# Refining an antibody against a Rhodopirellula Rieske protein

The target is a Rieske [2Fe-2S] iron-sulfur domain protein from Rhodopirellula, possibly represented here by one domain.

Target sequence: MSDSDSDPKPKRNLYPNELAEQNHSREPREDLPWHVAFDLSETDPGLAERLAANPDTESYVREALVGDRILAVIFHAGQWYAMDGICTHQGGPLAEGHVADGCVTCPWHGWQYELETGTQTTSRQPLQAVFPIRQNGTAIEVQLP

The binder is an antibody Fv, starting from: VH: QVQLKESGPGLVAPSQSLSITCTVSGFSLTDKAVNWVRQPPGKGLEWLGMIMRYGNTDYNSALKSRLSISKDNSKSQVFLKMNSLHTDDTARYYCARDEQGSLGYWGQGTTLTVSS VL: DIQMTQSPASLSASVGETVTITCRASGNINIILAWYQQKQGKSPQLLVYYADILEDGVPSRFSGSGSGTQYSLKINSLQPEDFGSYYCQHRDSMSLTFGGGTKLEIK

The site combines a ring-rich target loop (Pro107, Trp108, His109), nearby His98, and the acidic residues Glu63 and Glu96. Antibody residues carry H: for the heavy chain or L: for the light chain, and unprefixed residues belong to the target. Numbering is sequential along each chain.

Every structure and binding effect described here is computed rather than measured. Each round mutates the working design, the best so far, and is compared with it.

## Round 1

In the variant combining H:Arg53 to Lys, L:Ile32 to Phe and L:Ser93 to Asn, predicted binding is far weaker than in the starting design.

Originally, H:Arg53 forms salt bridges with Glu63 and Glu96, L:Ile32 rests against Pro107, His109 and Gly110, and L:Ser93 hydrogen-bonds to Gln90 and His109. The variant cannot be placed reliably on the target, so its contacts are unknown. No single mutation can be blamed, and all are dropped.

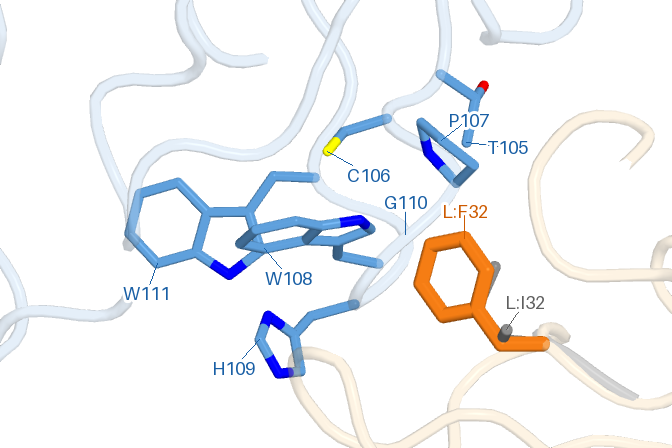
L:Ile32 to Phe, overlaid on the earlier pose beside Pro107 through Gly110, with the old side chain gray, the new one orange and target residues blue. Each close-up shows one of several predicted models, with close polar atoms joined by dashes; the text follows the consensus of the predictions, so the two can differ.

## Round 2

Comparing H:Gly101 to Ser plus L:Ile32 to Leu with the working design gives the working design a large advantage in predicted binding.

H:Gly101 only grazes Pro107, which L:Ile32 also contacts. Serine adds a side chain where there is none, while leucine moves isoleucine's branch point. Either might disturb the fit around the proline, though no dependable structure shows this. Neither is kept.

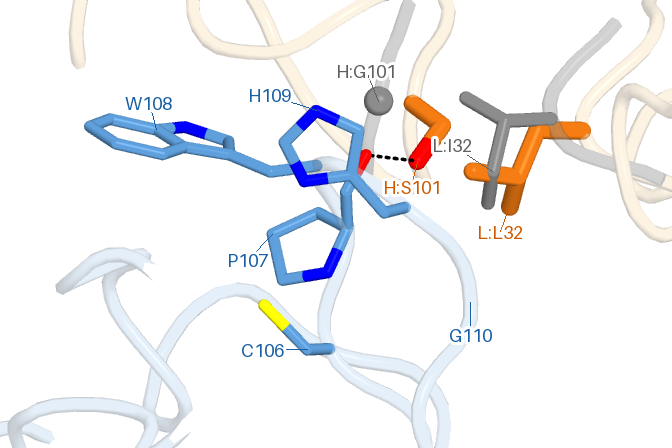
L:Ile32 to Leu and H:Gly101 to Ser beside target Cys106 through Gly110.

## Round 3

Per the model, H:Arg53 to His with L:Tyr50 to Pro probably impairs recognition of the target severely.

L:Tyr50 lies against His98 and Pro107 and hydrogen-bonds to the Thr105 backbone. Proline lacks its aromatic surface, and mostly neutral histidine is unlikely to reproduce the salt bridges of H:Arg53. Both explanations are inferences, since the new binding geometry is unresolved. The working design stands.

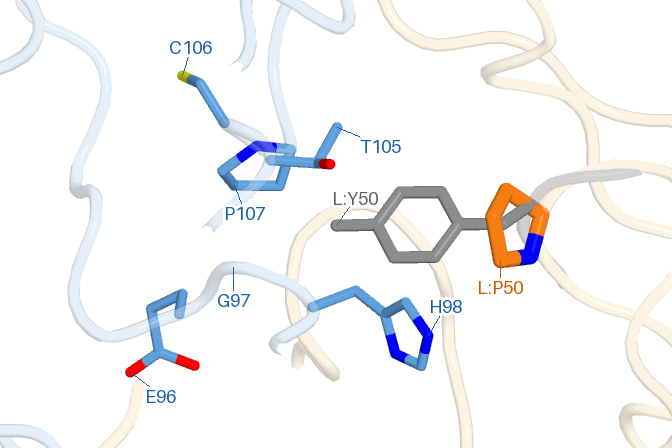
L:Tyr50 to Pro, overlaid on the earlier pose near target His98, Thr105 and Pro107.

## Round 4

Once H:Asn56 to Arg and L:Ile53 to Gln are introduced, the modelled interaction weakens sharply.

H:Asn56 has no stable target partner, whereas L:Ile53 leans on His98. Polar glutamine may serve that contact poorly, or arginine may bring unwelcome bulk and charge. With no trustworthy placement of the variant, the cause stays open. Both are discarded.

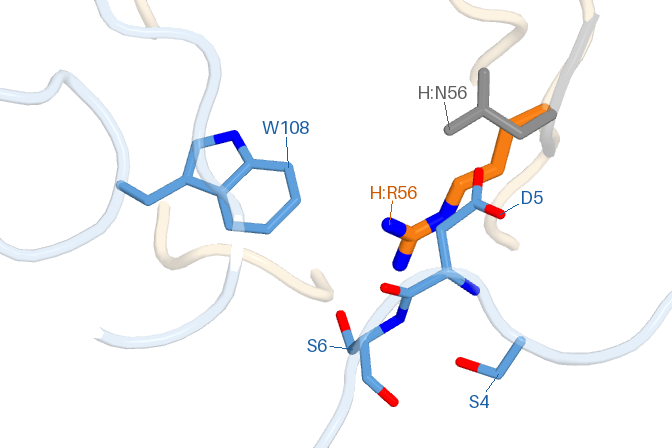
H:Asn56 to Arg, overlaid on the earlier pose near target Ser4, Asp5, Ser6 and Trp108.

## Round 5

With L:Ile32 to Phe and L:Ser93 to Asn in place, the antibody is predicted to bind far more loosely.

This is round 1 without its heavy-chain mutation, so the light-chain pair suffices for a large loss. Both original residues touch the loop around His109, where larger replacements may not fit, although their contacts cannot be established. The pair is set aside.

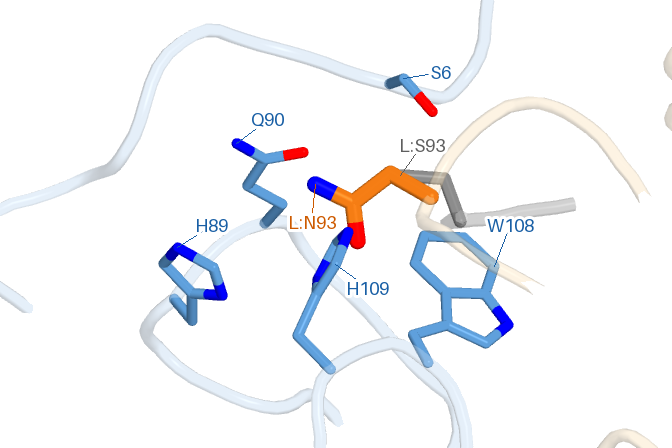
L:Ser93 to Asn, overlaid on the earlier pose near target Gln90, Trp108 and His109.

## Round 6

In the variant carrying H:Asn56 to Arg and L:Met94 to Ile, the computed association is much weaker than in the working design.

Flexible L:Met94 lies against Trp108, and stiffer isoleucine may follow that ring less well. Arginine at H:56 also features in round 4, which raises suspicion without isolating its effect. No reliable complex emerges, and neither mutation advances.

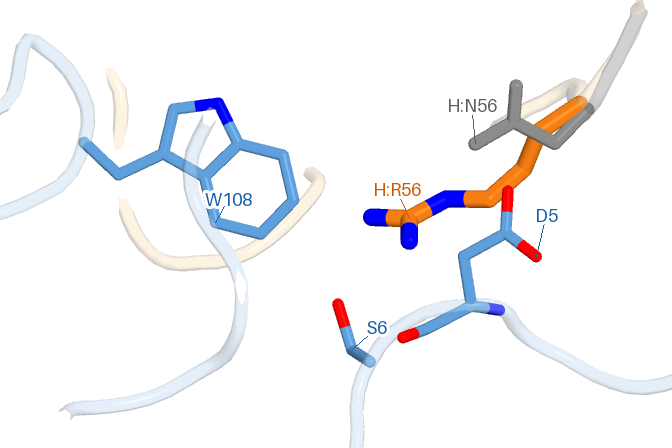
H:Asn56 to Arg, overlaid on the earlier pose near target Asp5, Ser6 and Trp108.

## Round 7

Set against the working design, H:Asn56 to Glu with H:Glu99 to Asp has a large advantage in predicted binding.

Where asparagine has no steady partner, H:Glu56 forms a salt bridge with Arg12. H:99 only brushes Glu96 before and after, while neighbouring H:Gln100 gains a backbone hydrogen bond with Glu96. The new charge pair is a plausible contributor, consistent with the losses of both H:Arg56 variants, but the shorter acid at H:99 may matter too. Both mutations enter the working design.

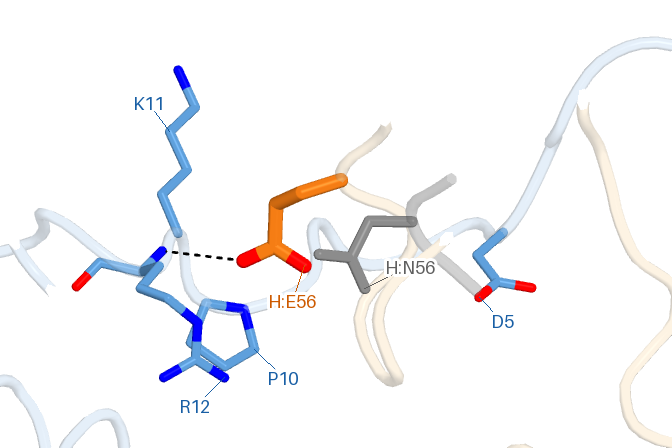
H:Asn56 to Glu near target Asp5, Pro10, Lys11 and Arg12.

## Round 8

According to the model, L:Tyr50 to Val with L:Ser93 to Tyr probably harms recognition greatly.

L:Tyr50 now covers His98, Thr105 and Pro107, a span that valine is unlikely to match. Conversely, tyrosine may be too large where L:Ser93 nestles against Trp108 and bonds to Gln90 and His109. The variant's own contacts are uncertain, and it is dropped.

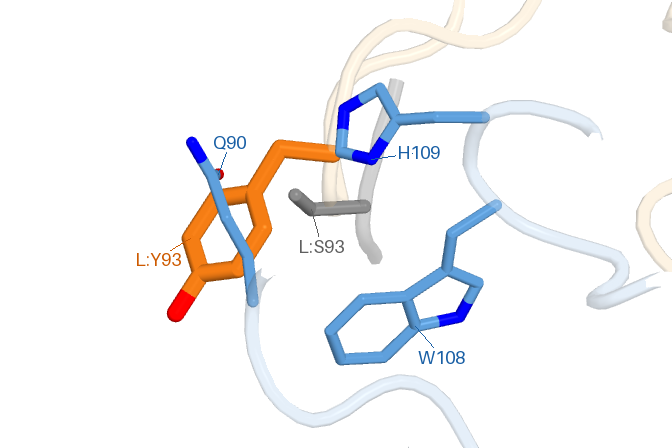
L:Ser93 to Tyr beside target Gln90, Trp108 and His109.

## Round 9

Once H:Tyr54 to Leu and H:Gln100 to Leu are made, the predicted interaction weakens substantially.

In the working design, H:Tyr54 sits against Pro10 and Ile70, and H:Gln100 has a backbone hydrogen bond with Glu96. The leucines remove a flat ring and a polar amide, either of which could matter. Lacking a credible new pose, the contacts cannot say which. Both originals stay.

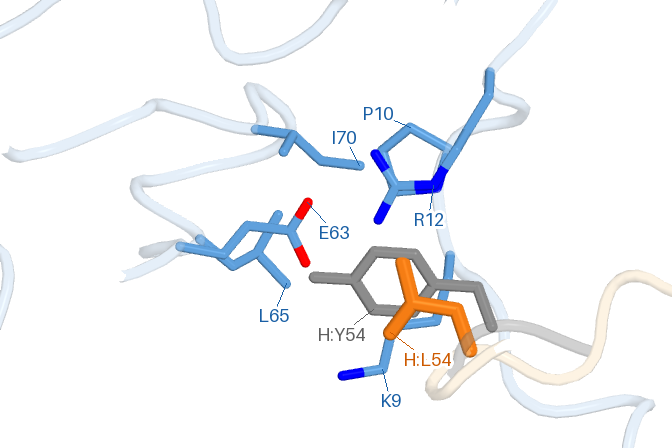
H:Tyr54 to Leu near target Pro10, Glu63 and Ile70.

## Round 10

With H:Met52 to Trp and H:Glu56 to Thr, the antibody is expected to hold the target far more loosely.

H:Met52 touches Arg12 and Trp108, where a rigid indole could cause crowding. Threonine also removes the charge that pairs H:Glu56 with Arg12. These remain possible causes, as the variant has no well-defined bound position. It is not retained.

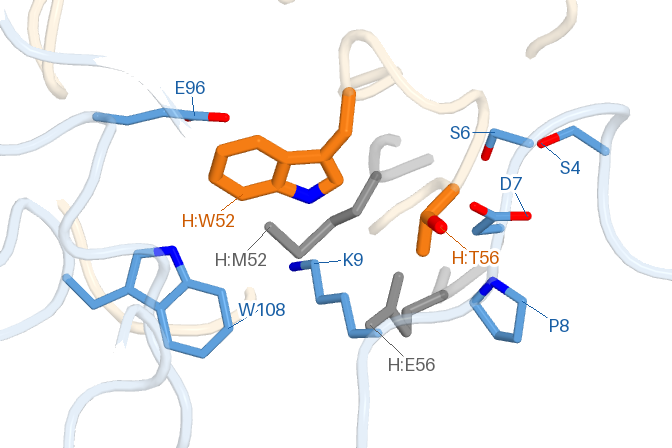
H:Met52 to Trp and H:Glu56 to Thr near target Ser6 through Lys9, Glu96 and Trp108.

## Round 11

In the variant with L:Asp92 to Asn and L:Met94 to Leu, modelled binding is far weaker than in the working design.

L:Asp92 hydrogen-bonds to His109, and L:Met94 contacts Trp108. Both replacements look conservative, yet no convincing pose results, suggesting that this loop is sensitive to charge, side-chain shape or both. The working design is unchanged.

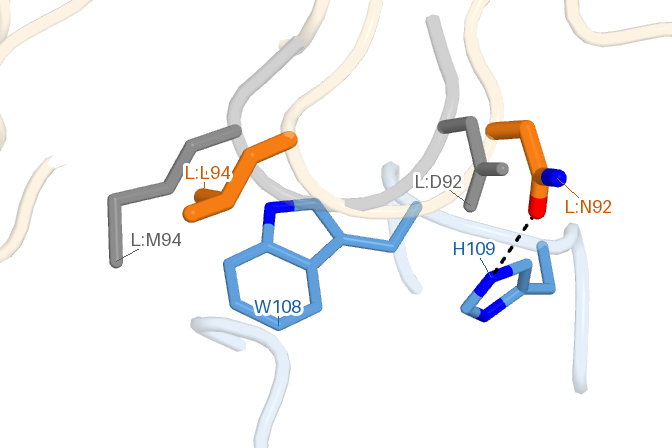
L:Asp92 to Asn and L:Met94 to Leu beside target Trp108 and His109.

## Round 12

Weighing H:Arg53 to Lys plus H:Tyr54 to Asp against the working design, predicted binding heavily favors the working design.

Lysine preserves the charge that H:Arg53 offers Glu63. Aspartate, however, removes the ring lying on Pro10 and Ile70 and could repel Glu63. That makes it the likelier culprit on chemical grounds, without a reliable structure to confirm it. The pair is rejected.

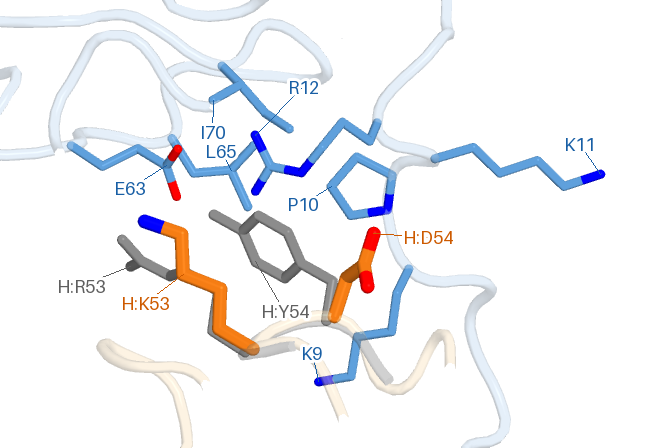
H:Tyr54 to Asp and H:Arg53 to Lys, overlaid on the earlier pose near target Pro10, Glu63 and Ile70.

## Round 13

Per the model, combining H:Tyr54 to Asn, H:Gly101 to Ser and L:Ser93 to Tyr probably damages recognition badly.

The ring at H:54 is lost again, the small hydrogen-bonding residue at L:93 grows, and a side chain appears where H:Gly101 skims Glu96 and Pro107. Each position figures in earlier losses, but never alone. The new contacts are undetermined, and nothing carries forward.

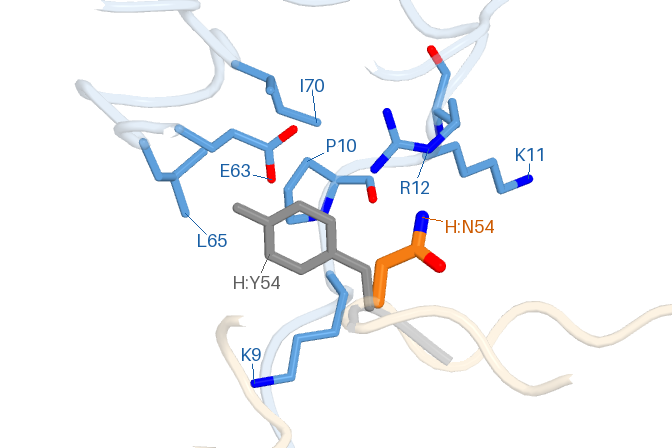
H:Tyr54 to Asn, overlaid on the earlier pose near target Pro10, Glu63 and Ile70.

## Round 14

Once L:Asn30 to Phe and L:Ser93 to Phe are introduced, the computed interaction weakens greatly.

L:Asn30 hydrogen-bonds to the His109 backbone, and L:Ser93 to Gln90 and His109. Phenylalanine's side chain cannot make these bonds and needs much more room, which may explain why no clear binding mode appears. Both mutations are left behind.

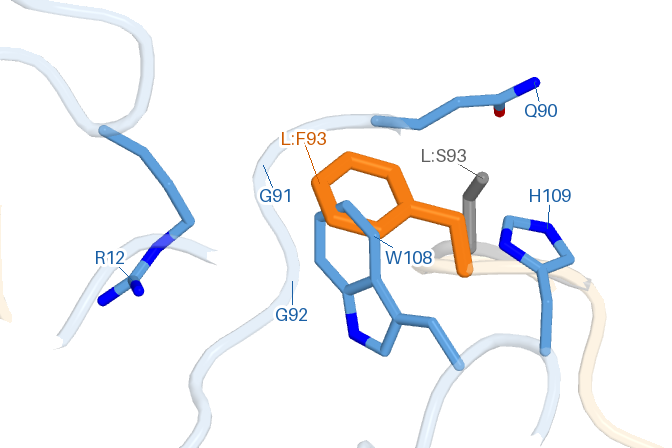
L:Ser93 to Phe, overlaid on the earlier pose near target Gln90, Trp108 and His109.

## Round 15

With L:Tyr50 to Phe and L:Ile53 to Leu in place, the antibody is predicted to bind more tightly.

L:Phe50 gives up the hydrogen bond and packing with Thr105, keeps His98 and Pro107, and adds Cys106. L:Leu53 contacts His98 as isoleucine does. Alongside the proline and valine variants, this suggests that the ring at L:50 matters more than its hydroxyl, although the gain belongs to the pair. Both join the working design.

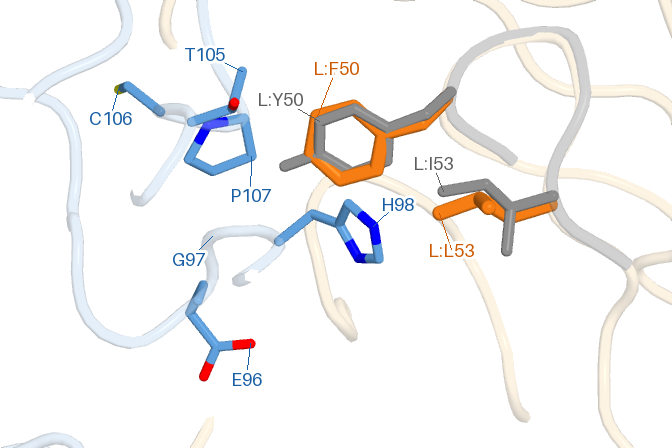
L:Tyr50 to Phe and L:Ile53 to Leu beside target His98, Thr105, Cys106 and Pro107.

## Round 16

In the variant combining H:Arg53 to Lys, L:Glu55 to Ala and L:Leu96 to Ile, predicted binding is stronger than in the working design.

H:Lys53 retains the salt bridge with Glu63 but loses arginine's packing against it. Neither light-chain position touches the target steadily before or after, so the contacts do not explain the gain. Lysine is evidently tolerated here, hinting that its companions drive the losses in rounds 1 and 12. All three mutations are kept.

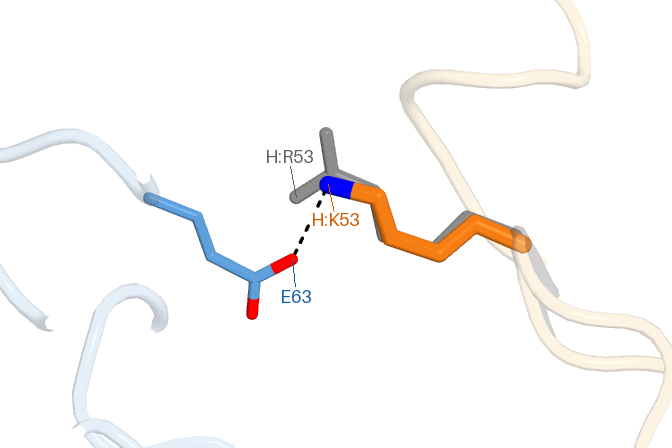
H:Arg53 to Lys beside target Glu63.

## What this target wants

The round 16 design is the best overall, with far better predicted binding than the start. It carries H:Lys53, H:Glu56, H:Asp99, L:Phe50, L:Leu53, L:Ala55 and L:Ile96.

Final sequence: VH: QVQLKESGPGLVAPSQSLSITCTVSGFSLTDKAVNWVRQPPGKGLEWLGMIMKYGETDYNSALKSRLSISKDNSKSQVFLKMNSLHTDDTARYYCARDDQGSLGYWGQGTTLTVSS VL: DIQMTQSPASLSASVGETVTITCRASGNINIILAWYQQKQGKSPQLLVYFADLLADGVPSRFSGSGSGTQYSLKINSLQPEDFGSYYCQHRDSMSITFGGGTKLEIK

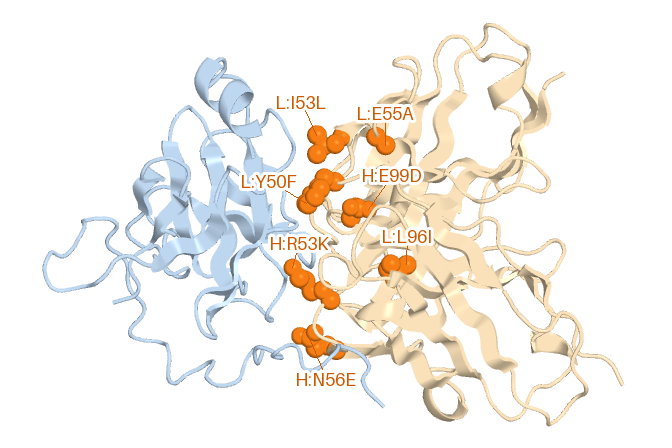
The final complex, with the target pale blue, the antibody pale orange and side chains that differ from the start as orange spheres.

On the light chain, the predictions favor a close fit around Pro107 through Gly110: hydrogen bonds from L:Asn30, L:Asp92 and small L:Ser93, with nonpolar packing from L:Ile32 and L:Met94. Beside His98, they favor an aromatic ring at L:50 and an aliphatic residue at L:53.

On the heavy chain, they favor positive charges at H:32 and H:53 facing Glu96 and Glu63, methionine at H:52 against Trp108, tyrosine at H:54 against Pro10 and Ile70, and H:Gln100 bonding with Glu96 and Gly97. H:Glu56 and H:Asp99 are favored as a pair for less certain reasons: the final model lacks the Arg12 salt bridge and places H:Asp99 near the like charge of Glu96.

The predictions disfavor variants that enlarge L:Ser93, reshape L:Ile32 or L:Met94, remove the rings at L:50 or H:54, or put arginine at H:56 or serine at H:101. Because every round combines mutations, these cautions rest on recurring patterns rather than isolated effects.